Scientist: The target is the head decoration protein from an unclassified Spirochaetota.

Target sequence: MKDQKSLIDARIAVPVTVGKASVEGNAIDRTGFEAVTIAAVIGAGAYAADKTVRTVLLESEDGIAFTEVPANKVVGDPVVADAVLGNDLVVTLGYIGDAKYTRLDYEVEGVLAADVTLYAMAVLGHPALSPVA

Starting minibinder: SERERLREIIERVETLLEELERNRDELSEEEIYEYLEEMLELLAEVAGEEFKKMFNYLKGGPPSAIIAFVKAALQMLKELA

The two are predicted to dock like this:
């Protein structure tokens, strides 16, 4: 029986989290794929200039030590929720760097007025060995 | 061929996405999720095992998050076709 190669796959980047604290996402191992795109949700809430949530995209070679991805390796704009959101906000971020792992964190600044819902999904694509080549 | 099937999947998902977005204001929530489920089932034909689980995880959230997820997957596939 021949092995099948997937053209895309998916990971839970940040499991559904309800609270007021910063969230560290899952390390996403992109072995076998060249690209990662994250669809991140910042739930509706009463954010303000001194009560913020921001998305932070990180990279790592070993899945343990993560550093923030330089802006030139990110497709799309990371977001800071710093004003009232009446509806959930969806942010799309692409990683085009070379590190084996990427991770999305949510960083909270200040004391949020109420619990908020944060979660994200990743799509892995561009297989390292193209099935059509 | 596998390449022809990939192109068929891309075209069908694009059509469904266009129909959904054009008619969104007229569709019930149930109808919106039916469109999204069909798109995810098509994409799953060329996707890994974790992708197949995502609809069950995503269907509790807003349709806009699922749409963003589908668009990301679709764009990646279009770059291969």
């Amino acid at each position: 029986m021949k092995d099948q190669k997937s053209l895309i796959d998916a990971r839970i980047a940040v499991p559904v989290t309800v609270g007021k604290a910063s969230v560290e996402g899952n390390a996403i191992d992109r072995t076998g794929f060249e690209a990662v795109t994250i669809a991140a949700v910042i739930g509706a809430g009463a954010y303000a200039a001194d009560k913020t949530v921001r998305t932070v995209l990180l990279e790592s070679e070993d899945g343990i030590a993560f550093t923030e991805v330089p802006a030139n390796k990110v497709v799309g704009d990371p977001v800071v929720a710093d004003a009232v959101l009446g509806n959930d906000l969806v942010v799309t971020l692409g990683y085009i760097g070379d590190a084996k792992y990427t991770r999305l964190d949510y960083e909270v600044e200040g004391v949020l007025a109420a619990d908020v819902t944060l979660y994200a999904m990743a799509v892995l694509g561009h297989p390292a060995l193209s099935p059509v080549a | 061929s596998e390449r022809e099937r990939l192109r068929e999947i891309i075209e069908r998902v694009e059509t469904l996405l266009e129909e959904l977005e054009r008619n969104r204001d007229e569709l019930s929530e149930e109808e919106i999720y039916e469109y999204l489920e069909e798109m995810l089932e098509l994409l799953a034909e060329v996707a890994g095992e974790e992708f197949k689980k995502m609809f069950n995880y995503l269907k509790g959230g807003p349709p806009s998050a699922i749409i963003a997820f589908v668009k990301a997957a679709l764009q990646m596939l279009k770059e291969l076709a």

Every structure and binding effect discussed here is predicted by computation, not measured.

The first step is Phe51Leu, in the binder's third helix. What happens?

Colleague: It comes out behind the starting design, our initial reference, in the prediction. Phe51 lies across the target's Ile8, Asp9 and Ala10. Leucine keeps the hydrogen bond from its backbone to Asp9, but its side chain rests only on Ala10, so the ring's breadth probably matters.

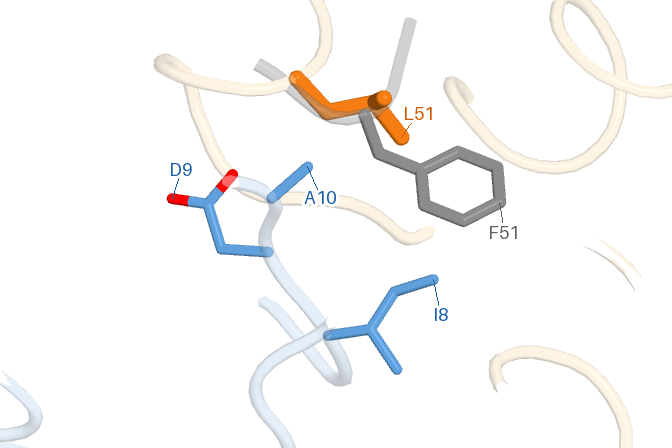
Phe51Leu beside target Ile8, Asp9 and Ala10, with the old side chain gray, the new one orange and target residues blue. Here and below, any dashes link polar atoms that lie close in one sampled model; the description keeps to bonds found in a majority of the models.

Scientist: What about Val46Ala, in the second helix?

Colleague: A predicted loss. Val46 leans on target Leu7, and their backbones share a hydrogen bond, whereas alanine only grazes it. Backbone bonds from binder Gly48, Glu50 and Phe51 to target Ile8 and Asp9 also disappear, suggesting that valine helps hold this whole stretch in place.

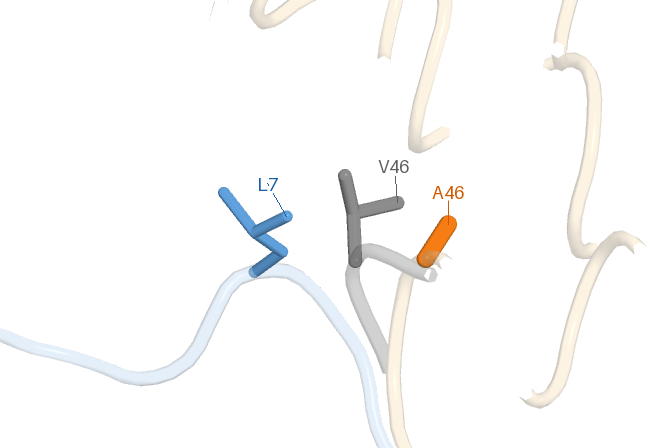
Val46Ala next to target Leu7.

Scientist: And Met76Arg, in the fourth helix?

Colleague: That falls behind in the prediction. Methionine covers target Ala35 to Thr37 and Val123 to Gly125, a largely nonpolar patch of strands. Arginine merely brushes the area, plausibly because its charged tip is better off in water.

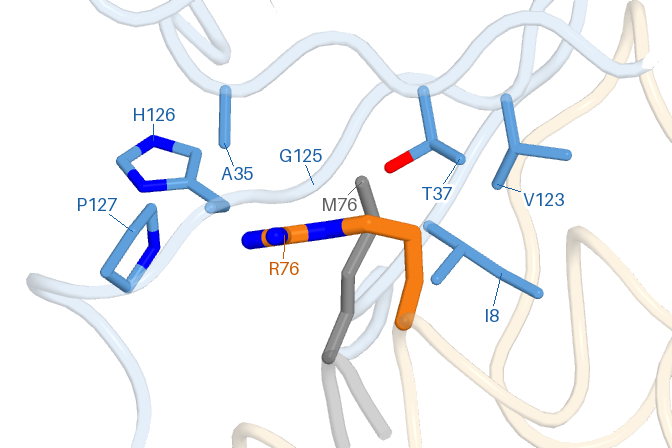
Met76Arg with target Ile8, Ala35, Thr37, Val123 and Gly125.

Scientist: How does Ala68Leu, in the same helix, compare?

Colleague: It is about level in the prediction, so Ala68 stays. Leucine settles against target Ala39, Val90 and Met121, where alanine had little reach. However, binder Ala72 and Met76 lose touch with target Thr37, and Ala72 with Val123, so the extra bulk may just trade one contact for another.

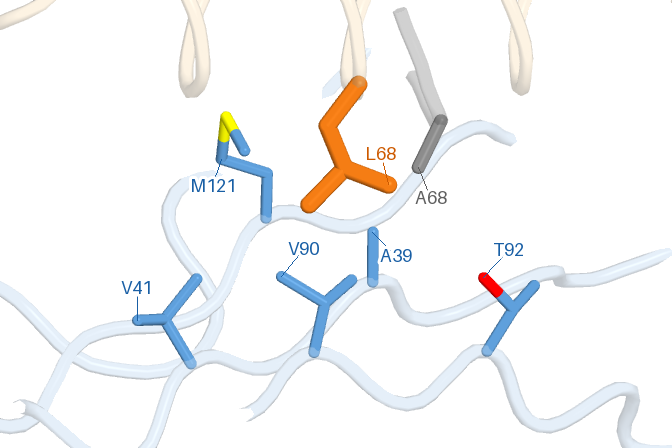
Ala68Leu among target Ala39, Val90, Thr92 and Met121.

Scientist: What does Met76Tyr do?

Colleague: It brings a predicted gain and joins the reference. Tyrosine covers much the same target surface as methionine, and adds hydrogen bonds to the backbone of Val36 and Thr37 and to the Thr37 side chain. The site seems to suit a nonpolar ring with an uncharged polar tip, which can both cover the strands and bond to them.

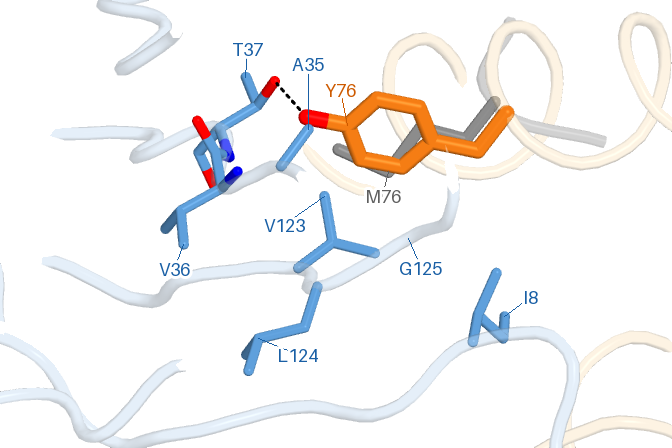
Met76Tyr with target Ala35, Val36, Thr37 and Val123 to Gly125.

Scientist: And Met54Val, in the third helix?

Colleague: The prediction shows no real difference, and methionine is kept. Both side chains touch target Ala10 and Arg11, while valine swaps Ile12 for Met121. One hydrophobic contact apparently stands in for the other.

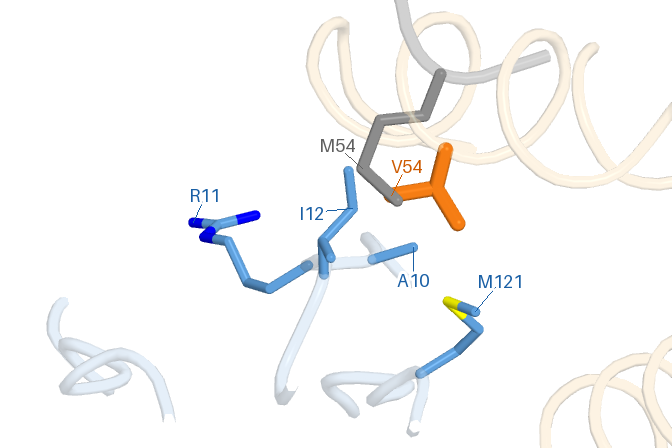
Met54Val near target Ala10, Arg11, Ile12 and Met121.

Scientist: How does Glu79Met fare, near the binder's C-terminus?

Colleague: It comes out behind in the prediction. Glu79 has no lasting contact with the target in the reference, while methionine reaches Pro127 in a target loop. That added contact doesn't explain the loss, though an exposed position may simply suit a charged residue better.

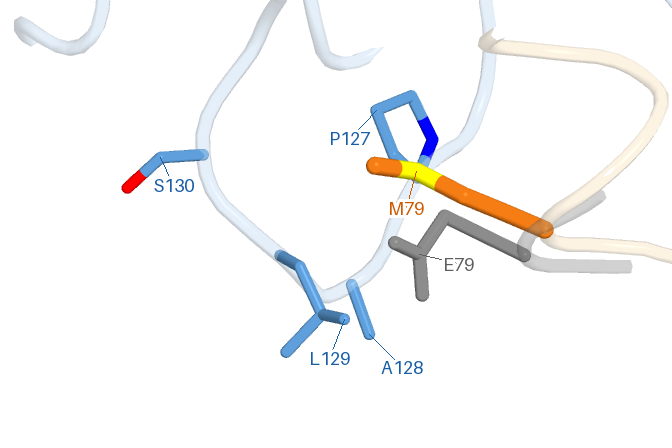
Glu79Met beside target Pro127 to Ser130.

Scientist: What comes of Tyr57Phe/Ala72Ile, in the third and fourth helices?

Colleague: The pair comes out ahead in the prediction, and both changes enter the reference. Tyr57 was resting on target Ile12 alone, while phenylalanine also meets Pro15, Val16, Tyr119 and Met121. Ile72 keeps alanine's contact with target Thr37 and extends to Thr92 and Val123. Both plausibly bury more nonpolar surface, but they arrive together, so neither can be given the credit.

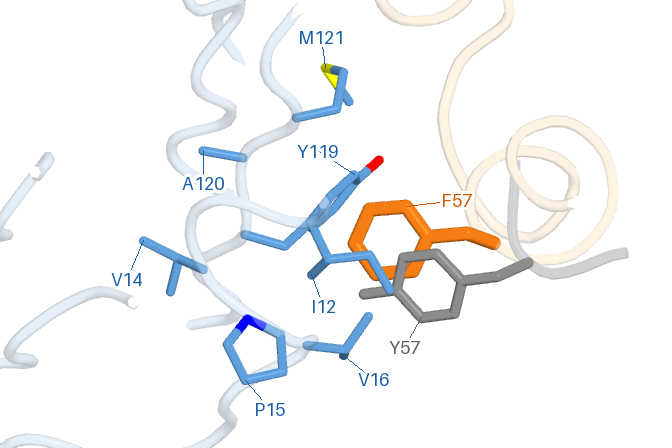
Tyr57Phe among target Ile12, Pro15, Val16, Tyr119 and Met121.

Scientist: What about Gly48Asp, in the loop between the second and third helices?

Colleague: A large predicted loss. Gly48 makes backbone hydrogen bonds with target Ser6 and Ile8. Aspartate keeps them, but presses against Ser6 and Asp9, bringing like charges together, and the backbone bond from binder Glu50 to Asp9 is lost. Crowding and repulsion could both contribute.

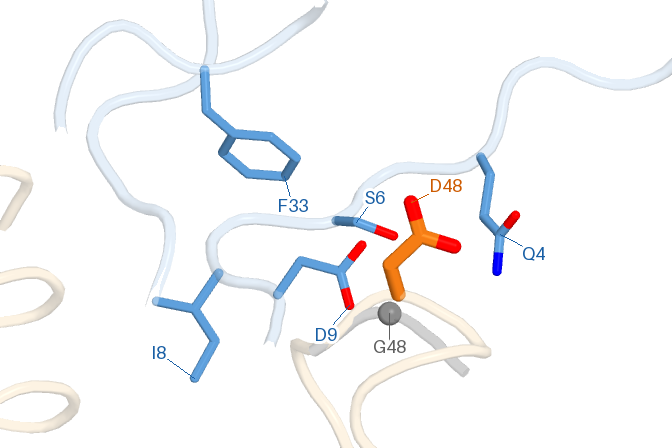
Gly48Asp near target Ser6, Ile8 and Asp9.

Scientist: And Leu58Pro, in the third helix?

Colleague: The prediction puts it behind. Leucine sits against target Met121, while proline touches Tyr119 instead, and binder Phe51 loses its side-chain contact with target Asp9. Proline lacks the backbone NH that a helix uses for hydrogen bonding, so it may also distort this part of the binder.

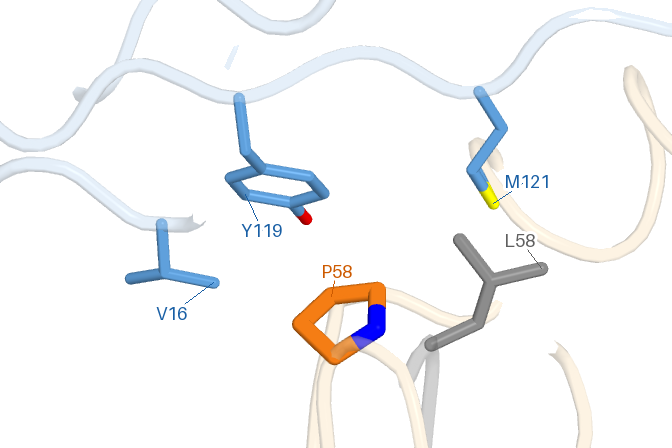
Leu58Pro with target Val16, Tyr119 and Met121.

Scientist: What is the effect of Val46Ile?

Colleague: It is roughly a tie in the prediction, so valine remains. Isoleucine preserves the side-chain contact and backbone bond with target Leu7, and also reaches Ile8. Taken with the alanine result, this suggests that a branched hydrophobic residue is useful here, but valine is already big enough.

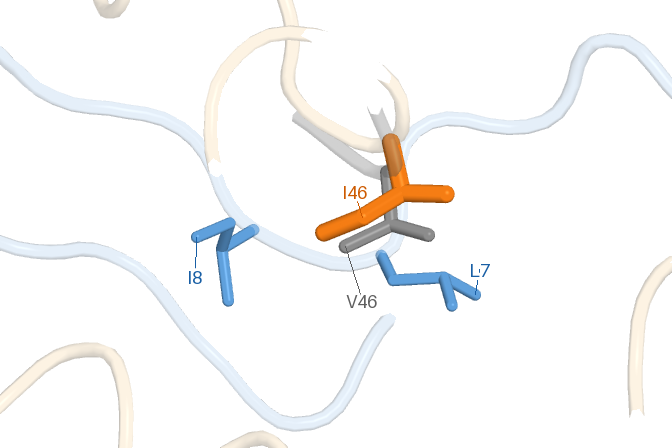
Val46Ile beside target Leu7 and Ile8.

Scientist: How about Arg3Pro, at the start of the first helix?

Colleague: The predicted outcome hardly moves, and Arg3 is retained. Arginine touches Val132 near the target's C-terminus, and proline holds no consistent contact, so that interaction probably contributes little. Proline is also generally easier to accommodate in a helix's first turn than further along.

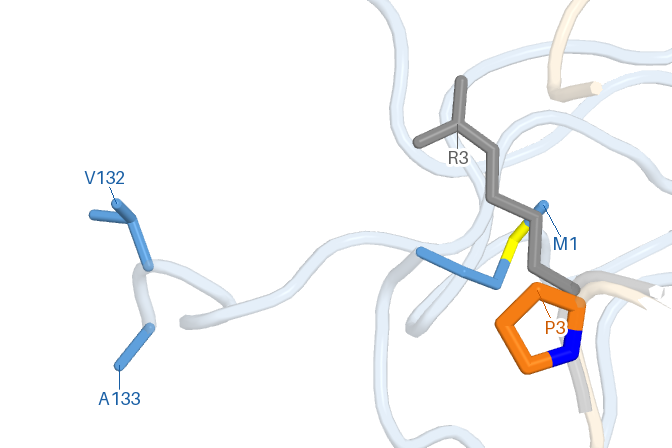
Arg3Pro with target Met1, Val132 and Ala133.

Scientist: What happens with Phe51Val?

Colleague: It lands far behind in the prediction. Valine still touches target Asp9 and Ala10, but gives up Ile8 and the backbone bond to Asp9. Leucine also lost Ile8 but kept that bond, which may be why its setback was smaller. Both results point to a need for the large ring.

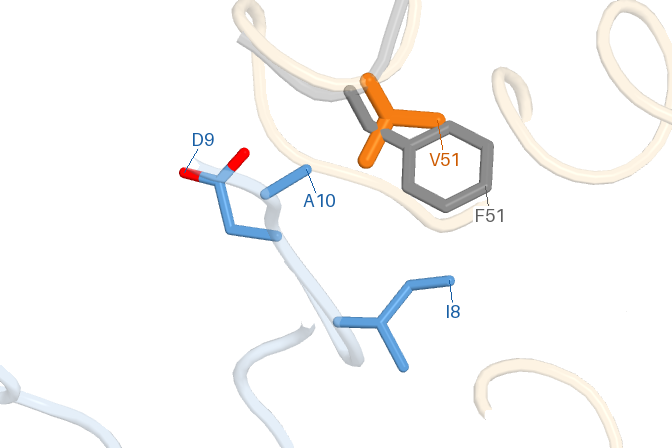
Phe51Val against target Ile8, Asp9 and Ala10.

Scientist: And Gly48Tyr?

Colleague: The predicted loss is large. Tyrosine contacts target Ser6, Asp9 and Phe33 and keeps the backbone bond with Ile8. Yet the bond to Ser6 goes, as does the one from binder Glu50 to target Asp9, and binder Tyr76 no longer lies snugly on target Thr37. Since a neutral residue suffers as aspartate did, charge is unlikely to be the whole story. The loop probably needs glycine's small size or backbone flexibility.

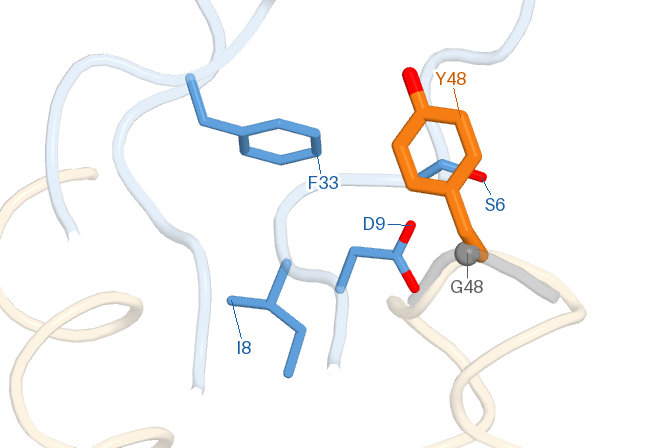
Gly48Tyr near target Ser6, Ile8, Asp9 and Phe33.

Scientist: Where does Ile72Gln leave things?

Colleague: Behind the reference in the prediction. Glutamine still meets target Thr37 and Val123 but loses Thr92, and its polar amide is likely a poorer match for their methyl groups. This supports a hydrophobic residue here, though it doesn't tell us how much isoleucine added over alanine.

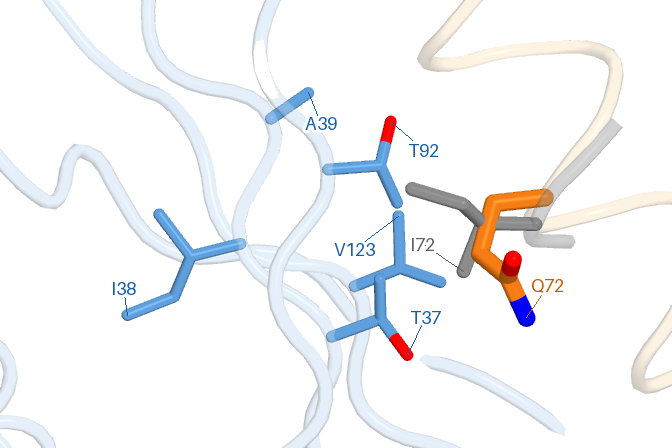
Ile72Gln among target Thr37, Ala39, Thr92 and Val123.

Scientist: What about Gly61Val, in the loop between the third and fourth helices?

Colleague: It gives a predicted gain and is carried forward. Glycine scarcely reaches target Tyr119, whereas valine rests against it, probably adding useful hydrophobic burial. Elsewhere, binder Glu50 and Met54 pick up target Arg11, and Met54 also meets Met121. Binder Gly48 loses its bond to target Ser6 and binder Pro62 leaves target Asp88, so the effect may not be purely local.

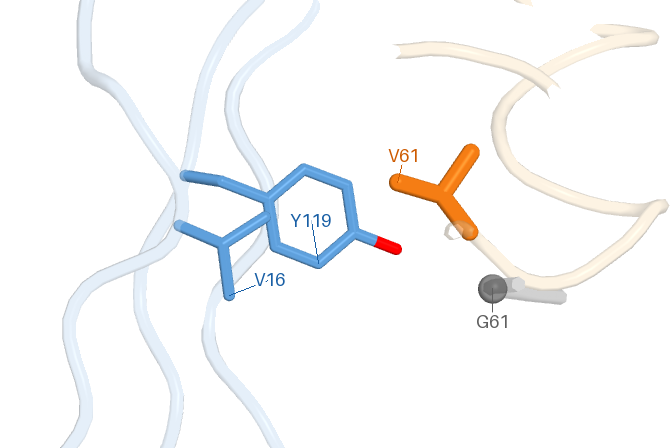
Gly61Val beside target Val16 and Tyr119.

Scientist: Which design is best overall?

Colleague: The one carrying Tyr57Phe/Gly61Val/Ala72Ile/Met76Tyr. It comes out far ahead of the start in the prediction, and its interface is modelled with confidence.

Final sequence: SERERLREIIERVETLLEELERNRDELSEEEIYEYLEEMLELLAEVAGEEFKKMFNFLKGVPPSAIIAFVKIALQYLKELA

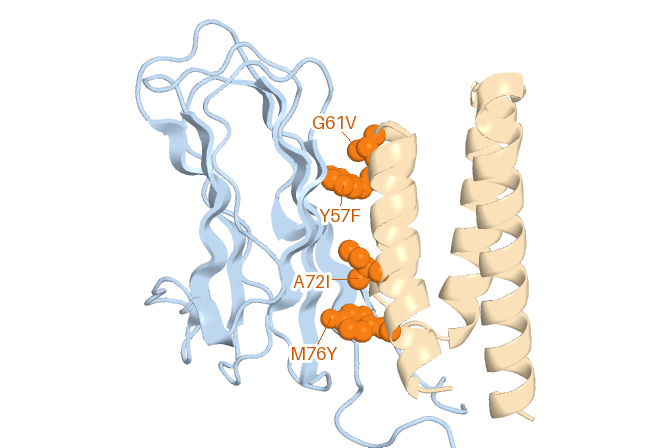
The whole final complex, with the target pale blue, the binder pale orange and side chains that differ from the start as orange spheres.

Scientist: So what does this target want from a binder?

Colleague: The predictions favor a close backbone fit along target Leu7 to Asp9, together with hydrophobic cover over the neighbouring strands. For that fit, the binder does best with valine or isoleucine at 46, glycine at 48 and phenylalanine at 51.

Across the strands, they favor binder Tyr76, which covers target Val123 to Gly125 and hydrogen-bonds to Val36 and Thr37, with a hydrophobic residue such as isoleucine at 72 nearby. Binder Phe57, Leu58 and Val61 cover the region around target Tyr119 and Met121, although Phe57 is never assessed alone. Binder Phe69 also lies on target Ala10, Met121 and Val123, but no step varies it. Positions 3, 54 and 68 tolerate the alternatives tried, without predicted benefit.

The changes to avoid, by these predictions, are smaller side chains at binder positions 46 and 51, bulk or negative charge at 48, proline at 58, glutamine at 72 and arginine at 76. Glutamate is also preferred to methionine at 79, and in the final model it hydrogen-bonds to target His126. Extra contact alone does not ensure a predicted gain, especially when it disturbs the backbone bonds to target Ile8 and Asp9.